# Substitutions in a minibinder against Anaerococcus RecX

A phenylalanine on a strand of the regulatory protein RecX, from Anaerococcus, marked the site examined here, its aromatic ring lying against several residues of a 69-residue minibinder. All complexes were modeled, and all binding outcomes were predicted from them rather than measured.

Target sequence: MTYRTKQEEIRDFIALEIISGKLKDGDKLYAKTFFTNKFKVNPHYVDLAIASMIKAGFVFEAIDYYYIIANDDIIRRLKDEFSNRFINEFLDNMKSLGLDYDKALRLLEMRGMANG

Starting binder: MKYTEEEFRRIYELVRKVRRSGSEEAYRELGREALEGPSAFIAITKMLSSKEKERLFEINPEVLEEVLQ

Predicted complex (target, then binder):
């Protein structure tokens, strides 16, 4: 669950940049050399990541470039995916500390009240 | 089928017109482009949200009929 392949790391990086608005609908995807330098991987892993993003629908393949697709449906889907993943990771981590759902919820409530 | 940068930009500008105006005329222009061929249709439907596709087909029913063939 906490381990990701290099392809998954690249895919998640792009998805999170779409969610945050750093990459906008219609933007060109970064060059492959950006990914190989940033993630320390050969171009094959970048190709695999791009293929997965095309299949997921947020990257569009043109002849010379790849483009970002970030319509409202795509952004909503990505936000749902990551929020569910983060919540599940939180609850799994709490359970490994011996904290069930009710205790974990109470700790979140206490932290939320303290932070404002 | 792969698209040139120029083809992508042309189609995407029509999509931006739809988003800026929401007008029936903008949707008709986009619909005419979708009818130019399967490549244009595929690109447009990948760029649009579900709500935008629904409105495209409502205003341009002939685009939907080409798909169903």
């Amino acid at each position: 669950m906490t381990y990701r392949t290099k392809q998954e790391e690249i895919r998640d990086f792009i998805a999170l940049e779409i969610i945050s608005g750093k990459l906008k609908d219609g933007d060109k995807l970064y060059a492959k050399t950006f990914f190989t330098n940033k993630f320390k991987v050969n171009p094959h892993y970048v190709d695999l990541a791009i293929a997965s993003m095309i299949k997921a629908g947020f990257v569009f393949e043109a002849i010379d470039y790849y483009y970002i697709i970030a319509n409202d449906d795509i952004i909503r889907r990505l936000k749902d995916e990551f929020s569910n993943r983060f919540i599940n990771e939180f609850l799994d981590n709490m359970k490994s500390l011996g904290l069930d759902y009710d205790k974990a919820l109470r700790l979140l409530e206490m932290r939320g009240m303290a932070n404002g | 089928m792969k698209y040139t940068e120029e083809e992508f930009r042309r189609i995407y500008e029509l999509v931006r017109k739809v988003r800026r105006s929401g007008s029936e005329e903008a949707y008709r222009e986009l619909g005419r482009e979708a009818l130019e061929g399967p490549s244009a249709f595929i690109a447009i439907t990948k760029m649009l949200s579900s709500k935008e596709k629904e409105r495209l087909f409502e205003i341009n029913p002939e685009v939907l009929e080409e798909v169903l063939q």

Initially, binder residues Tyr3, Phe8, Ala43 and Lys46 surrounded that ring, target Phe60. The binder's first helix reached target Asp25, Gly26 and Lys28, while binder residues 47 to 50 met target Asn71 and Asp73. Each step made substitutions in the best binder so far, called the running best.

## Step 1

The substitutions were tyrosine 3 to arginine, alanine 43 to isoleucine, lysine 46 to arginine and leucine 48 to methionine, and the predicted hold on the target was looser. The first three positions had touched target Phe60, and the fourth had hydrogen-bonded through its backbone to target Asn71. The variant could not be placed reliably, so disturbed packing around the ring was only an inference.

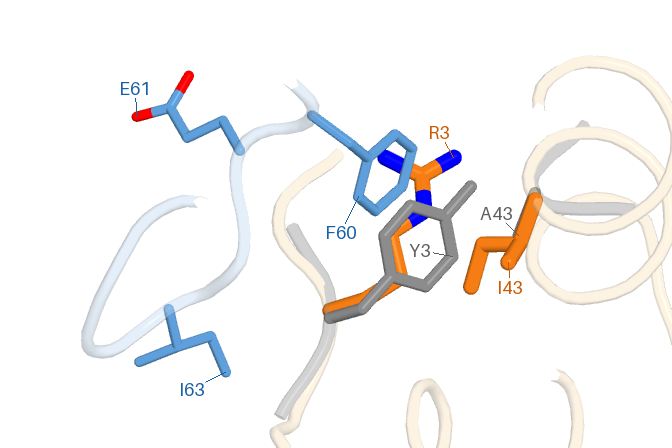
Tyrosine 3 to arginine and alanine 43 to isoleucine, with old side chains gray, new ones orange, and target Phe60, Glu61 and Ile63 blue. Each close-up shows one of several predicted models, with close polar atoms joined by dashes; the text counts only contacts that most of the models share.

## Step 2

With lysine 2 to alanine, the complex was predicted to be about as stable as before. Alanine kept contact with target Ile63 but gave up the salt bridge to target Glu61. That ion pair apparently added little, as is common where water competes for the charges. The starting design was retained.

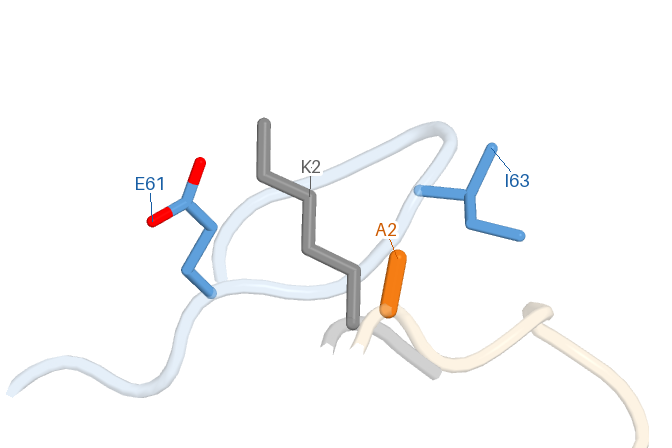
Lysine 2 to alanine beside target Glu61 and Ile63.

## Step 3

Under lysine 2 to serine, tyrosine 12 to leucine and alanine 43 to lysine, predicted binding was impaired. Leucine could not reproduce the hydrogen bonds from binder Tyr12 to target Asp25, and a lysine at binder position 43 may have crowded target Phe60. The model was too uncertain to confirm either explanation.

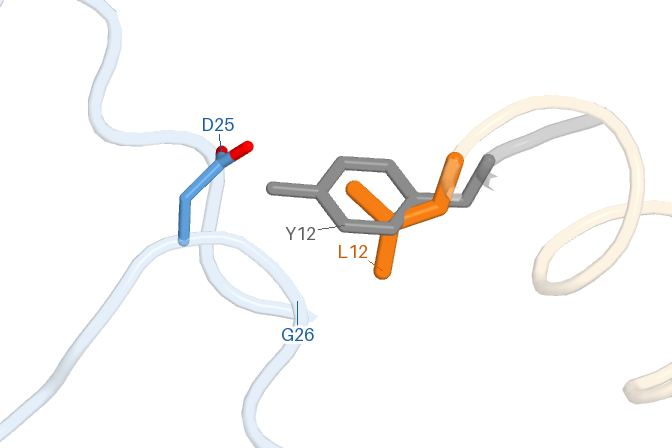
Tyrosine 12 to leucine beside target Asp25 and Gly26.

## Step 4

Phenylalanine 8 to valine yielded a binder predicted to be roughly equivalent to the running best. Valine lost target Gly26 and Phe60, kept target Tyr67 and reached target Tyr65, while binder Tyr12 gained a hydrogen bond to the backbone of target Ile68. Gains may have offset losses, and the substitution was not kept.

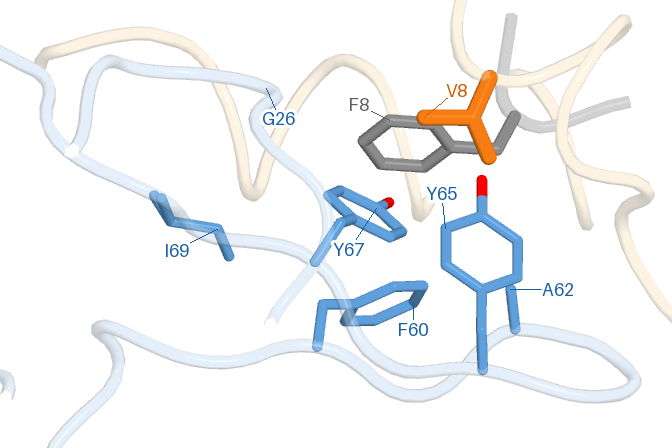
Phenylalanine 8 to valine among target Gly26, Phe60, Tyr65 and Tyr67.

## Step 5

When phenylalanine 41 to alanine was introduced, predicted binding improved greatly. Neither residue, in the binder's third helix, made steady contact with the target. Elsewhere, binder Tyr12 gained target Ile69, and binder Met47 replaced binder Lys46 against target Phe60. Removing the bulky ring may have let the helices settle into better nonpolar packing. This variant became the running best.

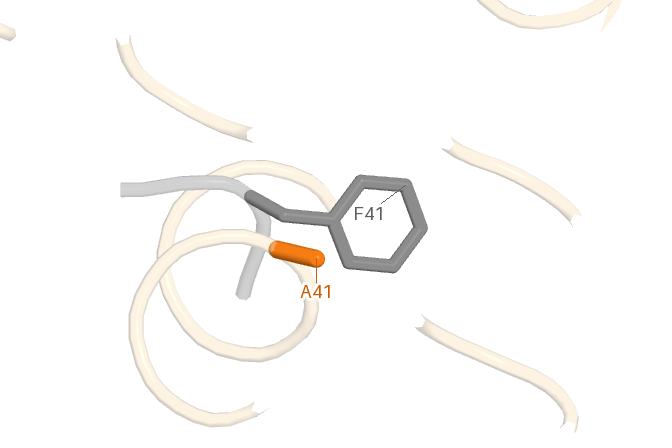
Phenylalanine 41 to alanine, with no target residue near enough to draw.

## Step 6

The substitutions were lysine 2 to aspartate, tyrosine 3 to phenylalanine, tyrosine 12 to isoleucine and arginine 20 to glutamate, and the computed hold was looser. Binder position 2 lost its salt bridge to target Glu61, and position 12 kept only target Gly26. Binder Phe3 preserved the tyrosine's contacts, and position 20 stayed off the interface. Binder Met47 also left target Phe60. New contacts elsewhere apparently did not compensate, though no single cause was isolated.

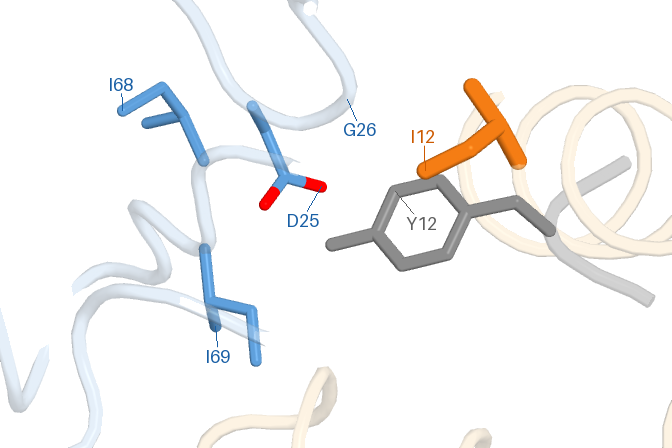
Tyrosine 12 to isoleucine near target Asp25, Gly26, Ile68 and Ile69.

## Step 7

Under tyrosine 12 to glutamine, arginine 16 to lysine and serine 49 to tyrosine, modeled binding was severely impaired. Binder Tyr12 had engaged target Asp25, Gly26 and Ile69, and binder Arg16 had grazed the first two. Binder Ser49 had sat against target Asn71 and Asp73, where a large ring might fit poorly. No dependable pose emerged to separate these effects.

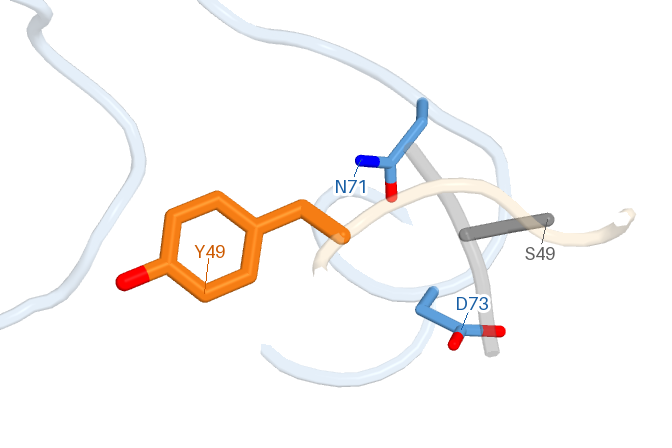
Serine 49 to tyrosine, laid onto the earlier design's pose, beside target Asn71 and Asp73.

## Step 8

With threonine 45 to isoleucine, the complex was predicted to be much less stable. Neither side chain touched the target consistently, but the contact changes of step 5 were reversed: binder Tyr12 left target Ile69, and binder Lys46 replaced binder Met47 on target Phe60. In this sequence background, isoleucine may have altered how the third helix sat.

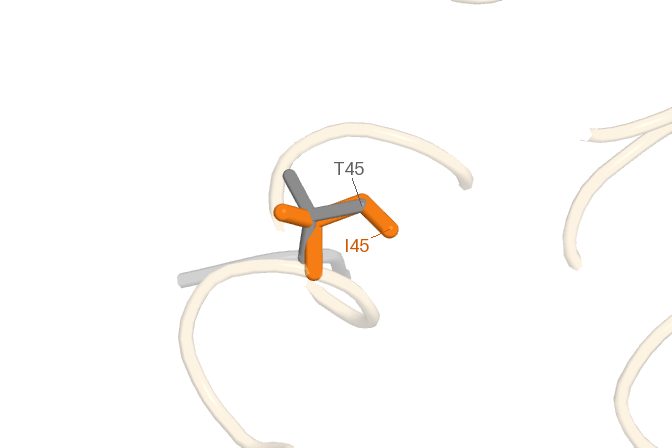
Threonine 45 to isoleucine, with no target residue within drawing range.

## Step 9

Threonine 4 to tryptophan, glutamate 5 to isoleucine and serine 49 to tyrosine yielded a far looser binder in the prediction. Binder Thr4 had only brushed target Ile63, whereas binder Glu5 had formed a salt bridge with target Lys28. Losing that charge, or adding bulk near target Ile63 or Asn71, could have been responsible, but the variant's placement was uncertain.

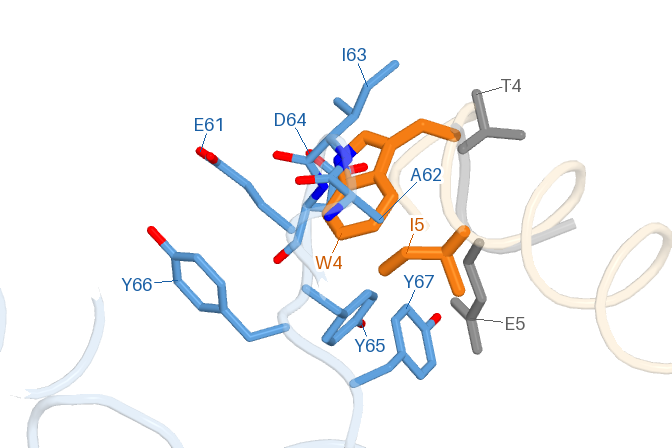
Threonine 4 to tryptophan and glutamate 5 to isoleucine, laid onto the earlier design's pose, along target Glu61 to Tyr67.

## Step 10

When glutamate 5 to arginine, tyrosine 12 to isoleucine, alanine 43 to glycine and lysine 46 to arginine were introduced, predicted binding was greatly weakened. The new contacts could not be assigned. Plausible costs included a positive charge facing target Lys28, the missing hydrogen bond to target Asp25, and a helix-destabilizing glycine where alanine had met target Phe60.

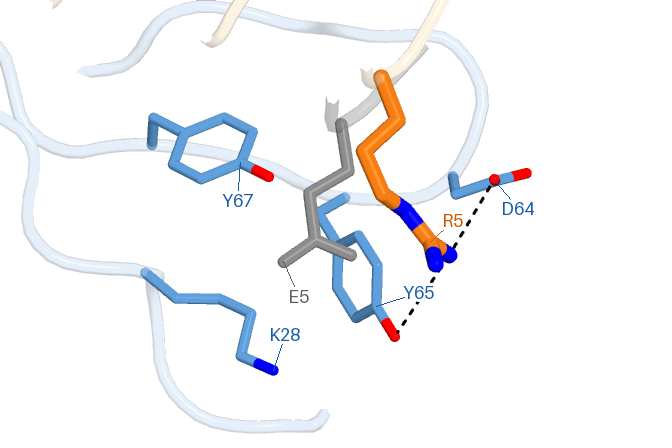
Glutamate 5 to arginine near target Lys28, Asp64, Tyr65 and Tyr67.

## Step 11

The substitution was arginine 16 to methionine, and the predicted hold was much looser. Arginine had only skimmed target Asp25 and Gly26, and methionine made no lasting contact. Binder Tyr12 lost target Ile69 and moved its hydrogen bond from the side chain of target Asp25 to the backbone. The arginine's attraction to that aspartate may have mattered more than its slight contact suggested.

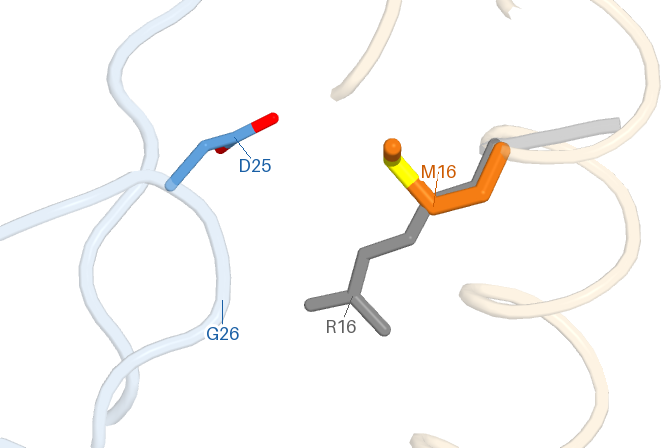
Arginine 16 to methionine near target Asp25 and Gly26.

## Step 12

With isoleucine 11 to serine, tyrosine 12 to methionine and glutamate 66 to arginine, the complex was predicted to be more stable. Binder Met12 lay against target Asp25 and Gly26 without a hydrogen bond, and binder positions 11 and 66 stayed off the interface. Binder Phe8 gained target Gly26 and Ile69, and binder Lys46 regained target Phe60. Flexible methionine may have made room for this packing, although its contribution was not isolated. All three substitutions were carried forward.

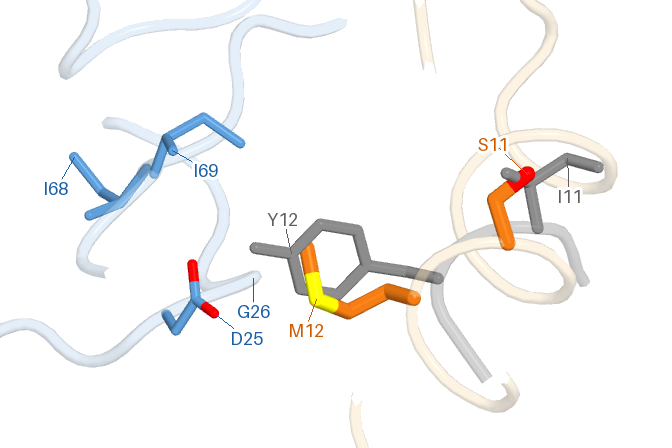
Tyrosine 12 to methionine and isoleucine 11 to serine, with target Asp25, Gly26, Ile68 and Ile69.

## Step 13

Under lysine 2 to glutamate, serine 11 to methionine, lysine 46 to arginine and leucine 64 to arginine, computed binding was impaired. Binder position 2 still touched target Ile63, binder Met11 grazed target Phe60, and binder position 64 made no steady contact. The clearest loss, and a possible cause, was at binder position 46, which traded packing against target Phe60 for glancing contact with target Ile69 and Asn71.

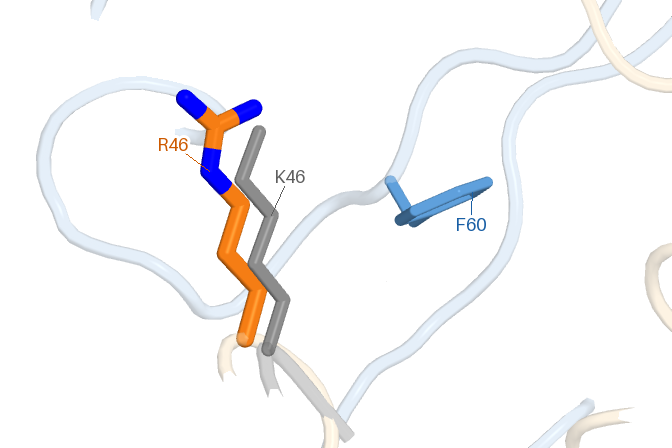
Lysine 46 to arginine beside target Phe60.

## Step 14

Glutamate 5 to serine, methionine 12 to leucine and arginine 19 to histidine yielded a binder predicted to be far looser. Binder Glu5 and Arg19 had formed salt bridges with target Lys28 and Asp25, respectively, with binder Met12 packed between them. Serine and a mostly neutral histidine probably could not sustain those pairs, though no trustworthy pose was obtained.

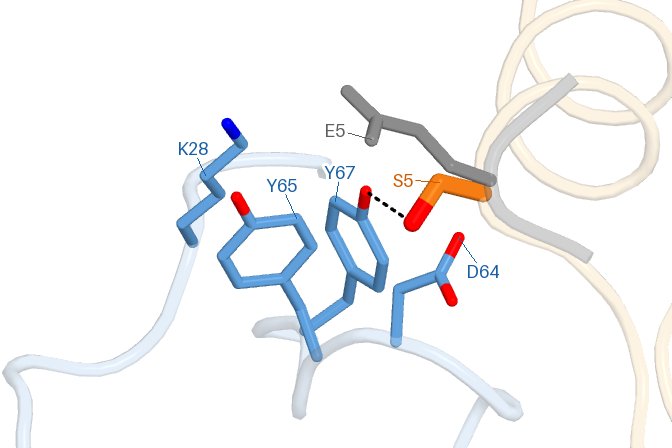
Glutamate 5 to serine near target Lys28, Asp64, Tyr65 and Tyr67.

## Step 15

When lysine 2 to serine, arginine 16 to glutamate and lysine 46 to glutamate were introduced, modeled binding weakened sharply. Binder position 2 left target Ile63, and position 16 lost a hydrogen bond to the backbone of target Asp25. Binder Glu46 still rested on target Phe60. Repulsion between binder Glu16 and the target aspartate was a reasonable but unproven explanation.

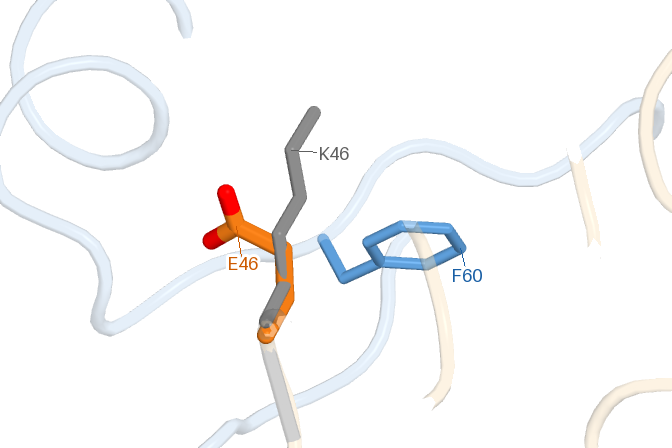
Lysine 46 to glutamate beside target Phe60.

## Step 16

The substitutions were isoleucine 42 to lysine, threonine 45 to isoleucine, leucine 64 to lysine and valine 67 to alanine, and the predicted hold was tighter. None of these positions, in the binder's third and fifth helices, had steady target contact before or after, so contacts did not explain the gain. Binder Ile45 had been costly alone in step 8, suggesting that its effect depended on the surrounding sequence or was outweighed here. All four were carried forward.

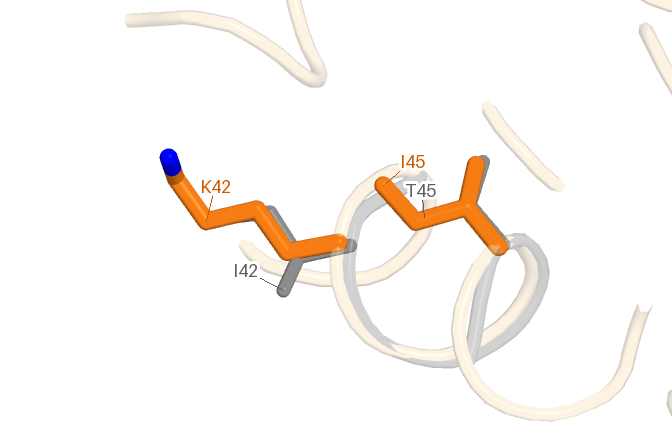
Isoleucine 42 to lysine and threonine 45 to isoleucine, with no target residue close enough to show.

## Step 17

With tyrosine 3 to valine, phenylalanine 8 to threonine and methionine 47 to leucine, the complex was predicted to be far less stable. All three original side chains had lain against target Phe60, and the last two also against target Ile69. Shortening them together probably left this nonpolar surface poorly covered, although the variant's position remained unresolved.

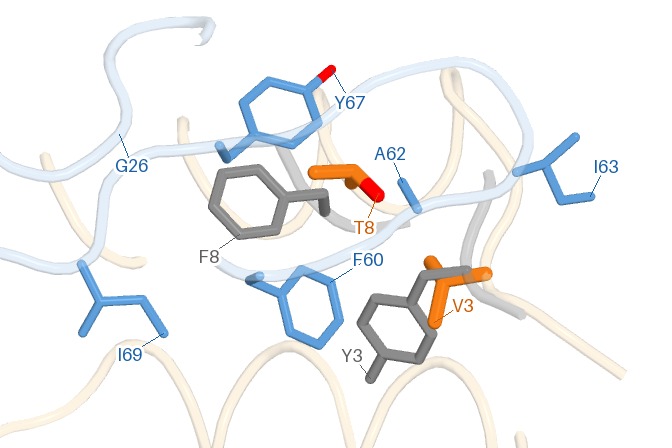
Phenylalanine 8 to threonine and tyrosine 3 to valine among target Gly26, Phe60, Ile63, Tyr67 and Ile69.

## Step 18

Under lysine 2 to arginine, methionine 12 to tyrosine and arginine 16 to aspartate, predicted binding was strongly impaired. Binder Tyr12 recovered its hydrogen bond to target Asp25, but binder position 16 lost its bond to that residue's backbone. Binder position 2 lost its salt bridge to target Glu61, and binder Met47 left target Phe60 and Ile69. As in step 15, an acid near the target aspartate may have contributed.

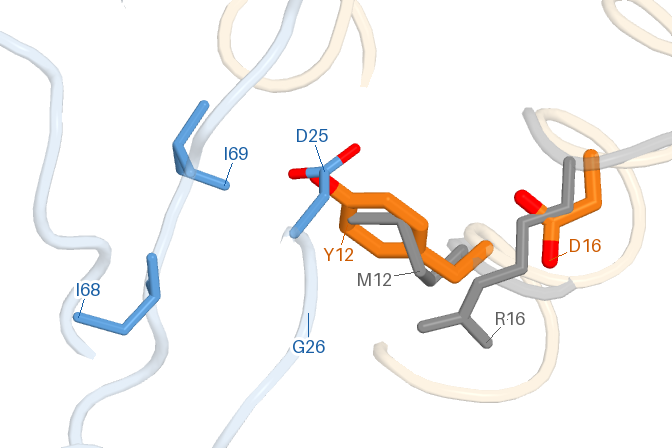
Methionine 12 to tyrosine and arginine 16 to aspartate near target Asp25, Gly26, Ile68 and Ile69.

## Step 19

Glutamate 5 to arginine yielded a binder predicted to be looser. Arginine kept the contact with target Tyr65 but could not pair with target Lys28. Because this substitution came alone, it supported the inference that a negative charge suited this position.

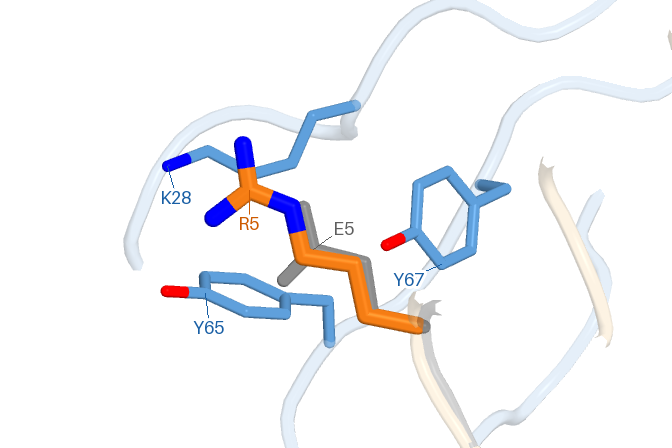
Glutamate 5 to arginine beside target Lys28, Tyr65 and Tyr67.

## The final design and what the predictions favored

The overall best design came from step 16 and combined its substitutions with those of steps 5 and 12. Its interface was modeled with confidence, and it was predicted to bind far better than the starting design.

Final binder: MKYTEEEFRRSMELVRKVRRSGSEEAYRELGREALEGPSAAKAIIKMLSSKEKERLFEINPEVKERALQ

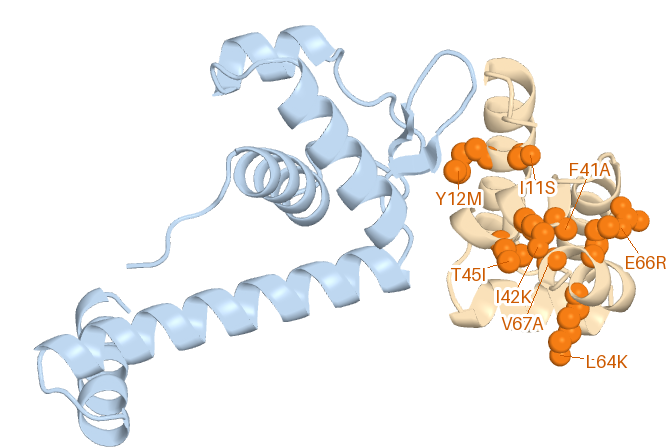
The whole final complex, with the target pale blue, the binder pale orange and side chains that differ from the start as orange spheres.

The predictions favored nonpolar cover for target Phe60 and Ile69, supplied by the binder's aromatic Tyr3 and Phe8, small Ala43, and long Lys46 and Met47. They also favored complementary charges along the binder's first helix: glutamate at position 5 for target Lys28, and arginines at 16 and 19 for target Asp25, although position 19 was never changed alone. Methionine at binder position 12 covered target Asp25 and Gly26 without needing a hydrogen bond. Backbone hydrogen bonds to target Ile63, Asn71 and Asp73 completed the interface, with small serines at binder positions 49 and 50.

Binder position 2 tolerated alanine, and position 8 tolerated valine. Away from the interface, alanine at binder position 41 gave the largest predicted gain, while isoleucine at 45 was disfavored on its own. The clearest things to avoid at the interface were replacing binder Arg16 and reversing the charge of binder Glu5. On evidence from combined substitutions only, the predictions also disfavored arginine at binder position 46, tyrosine at 49, leucine or isoleucine at 12, replacing the alanine at 43, and shortening several side chains around target Phe60 at once.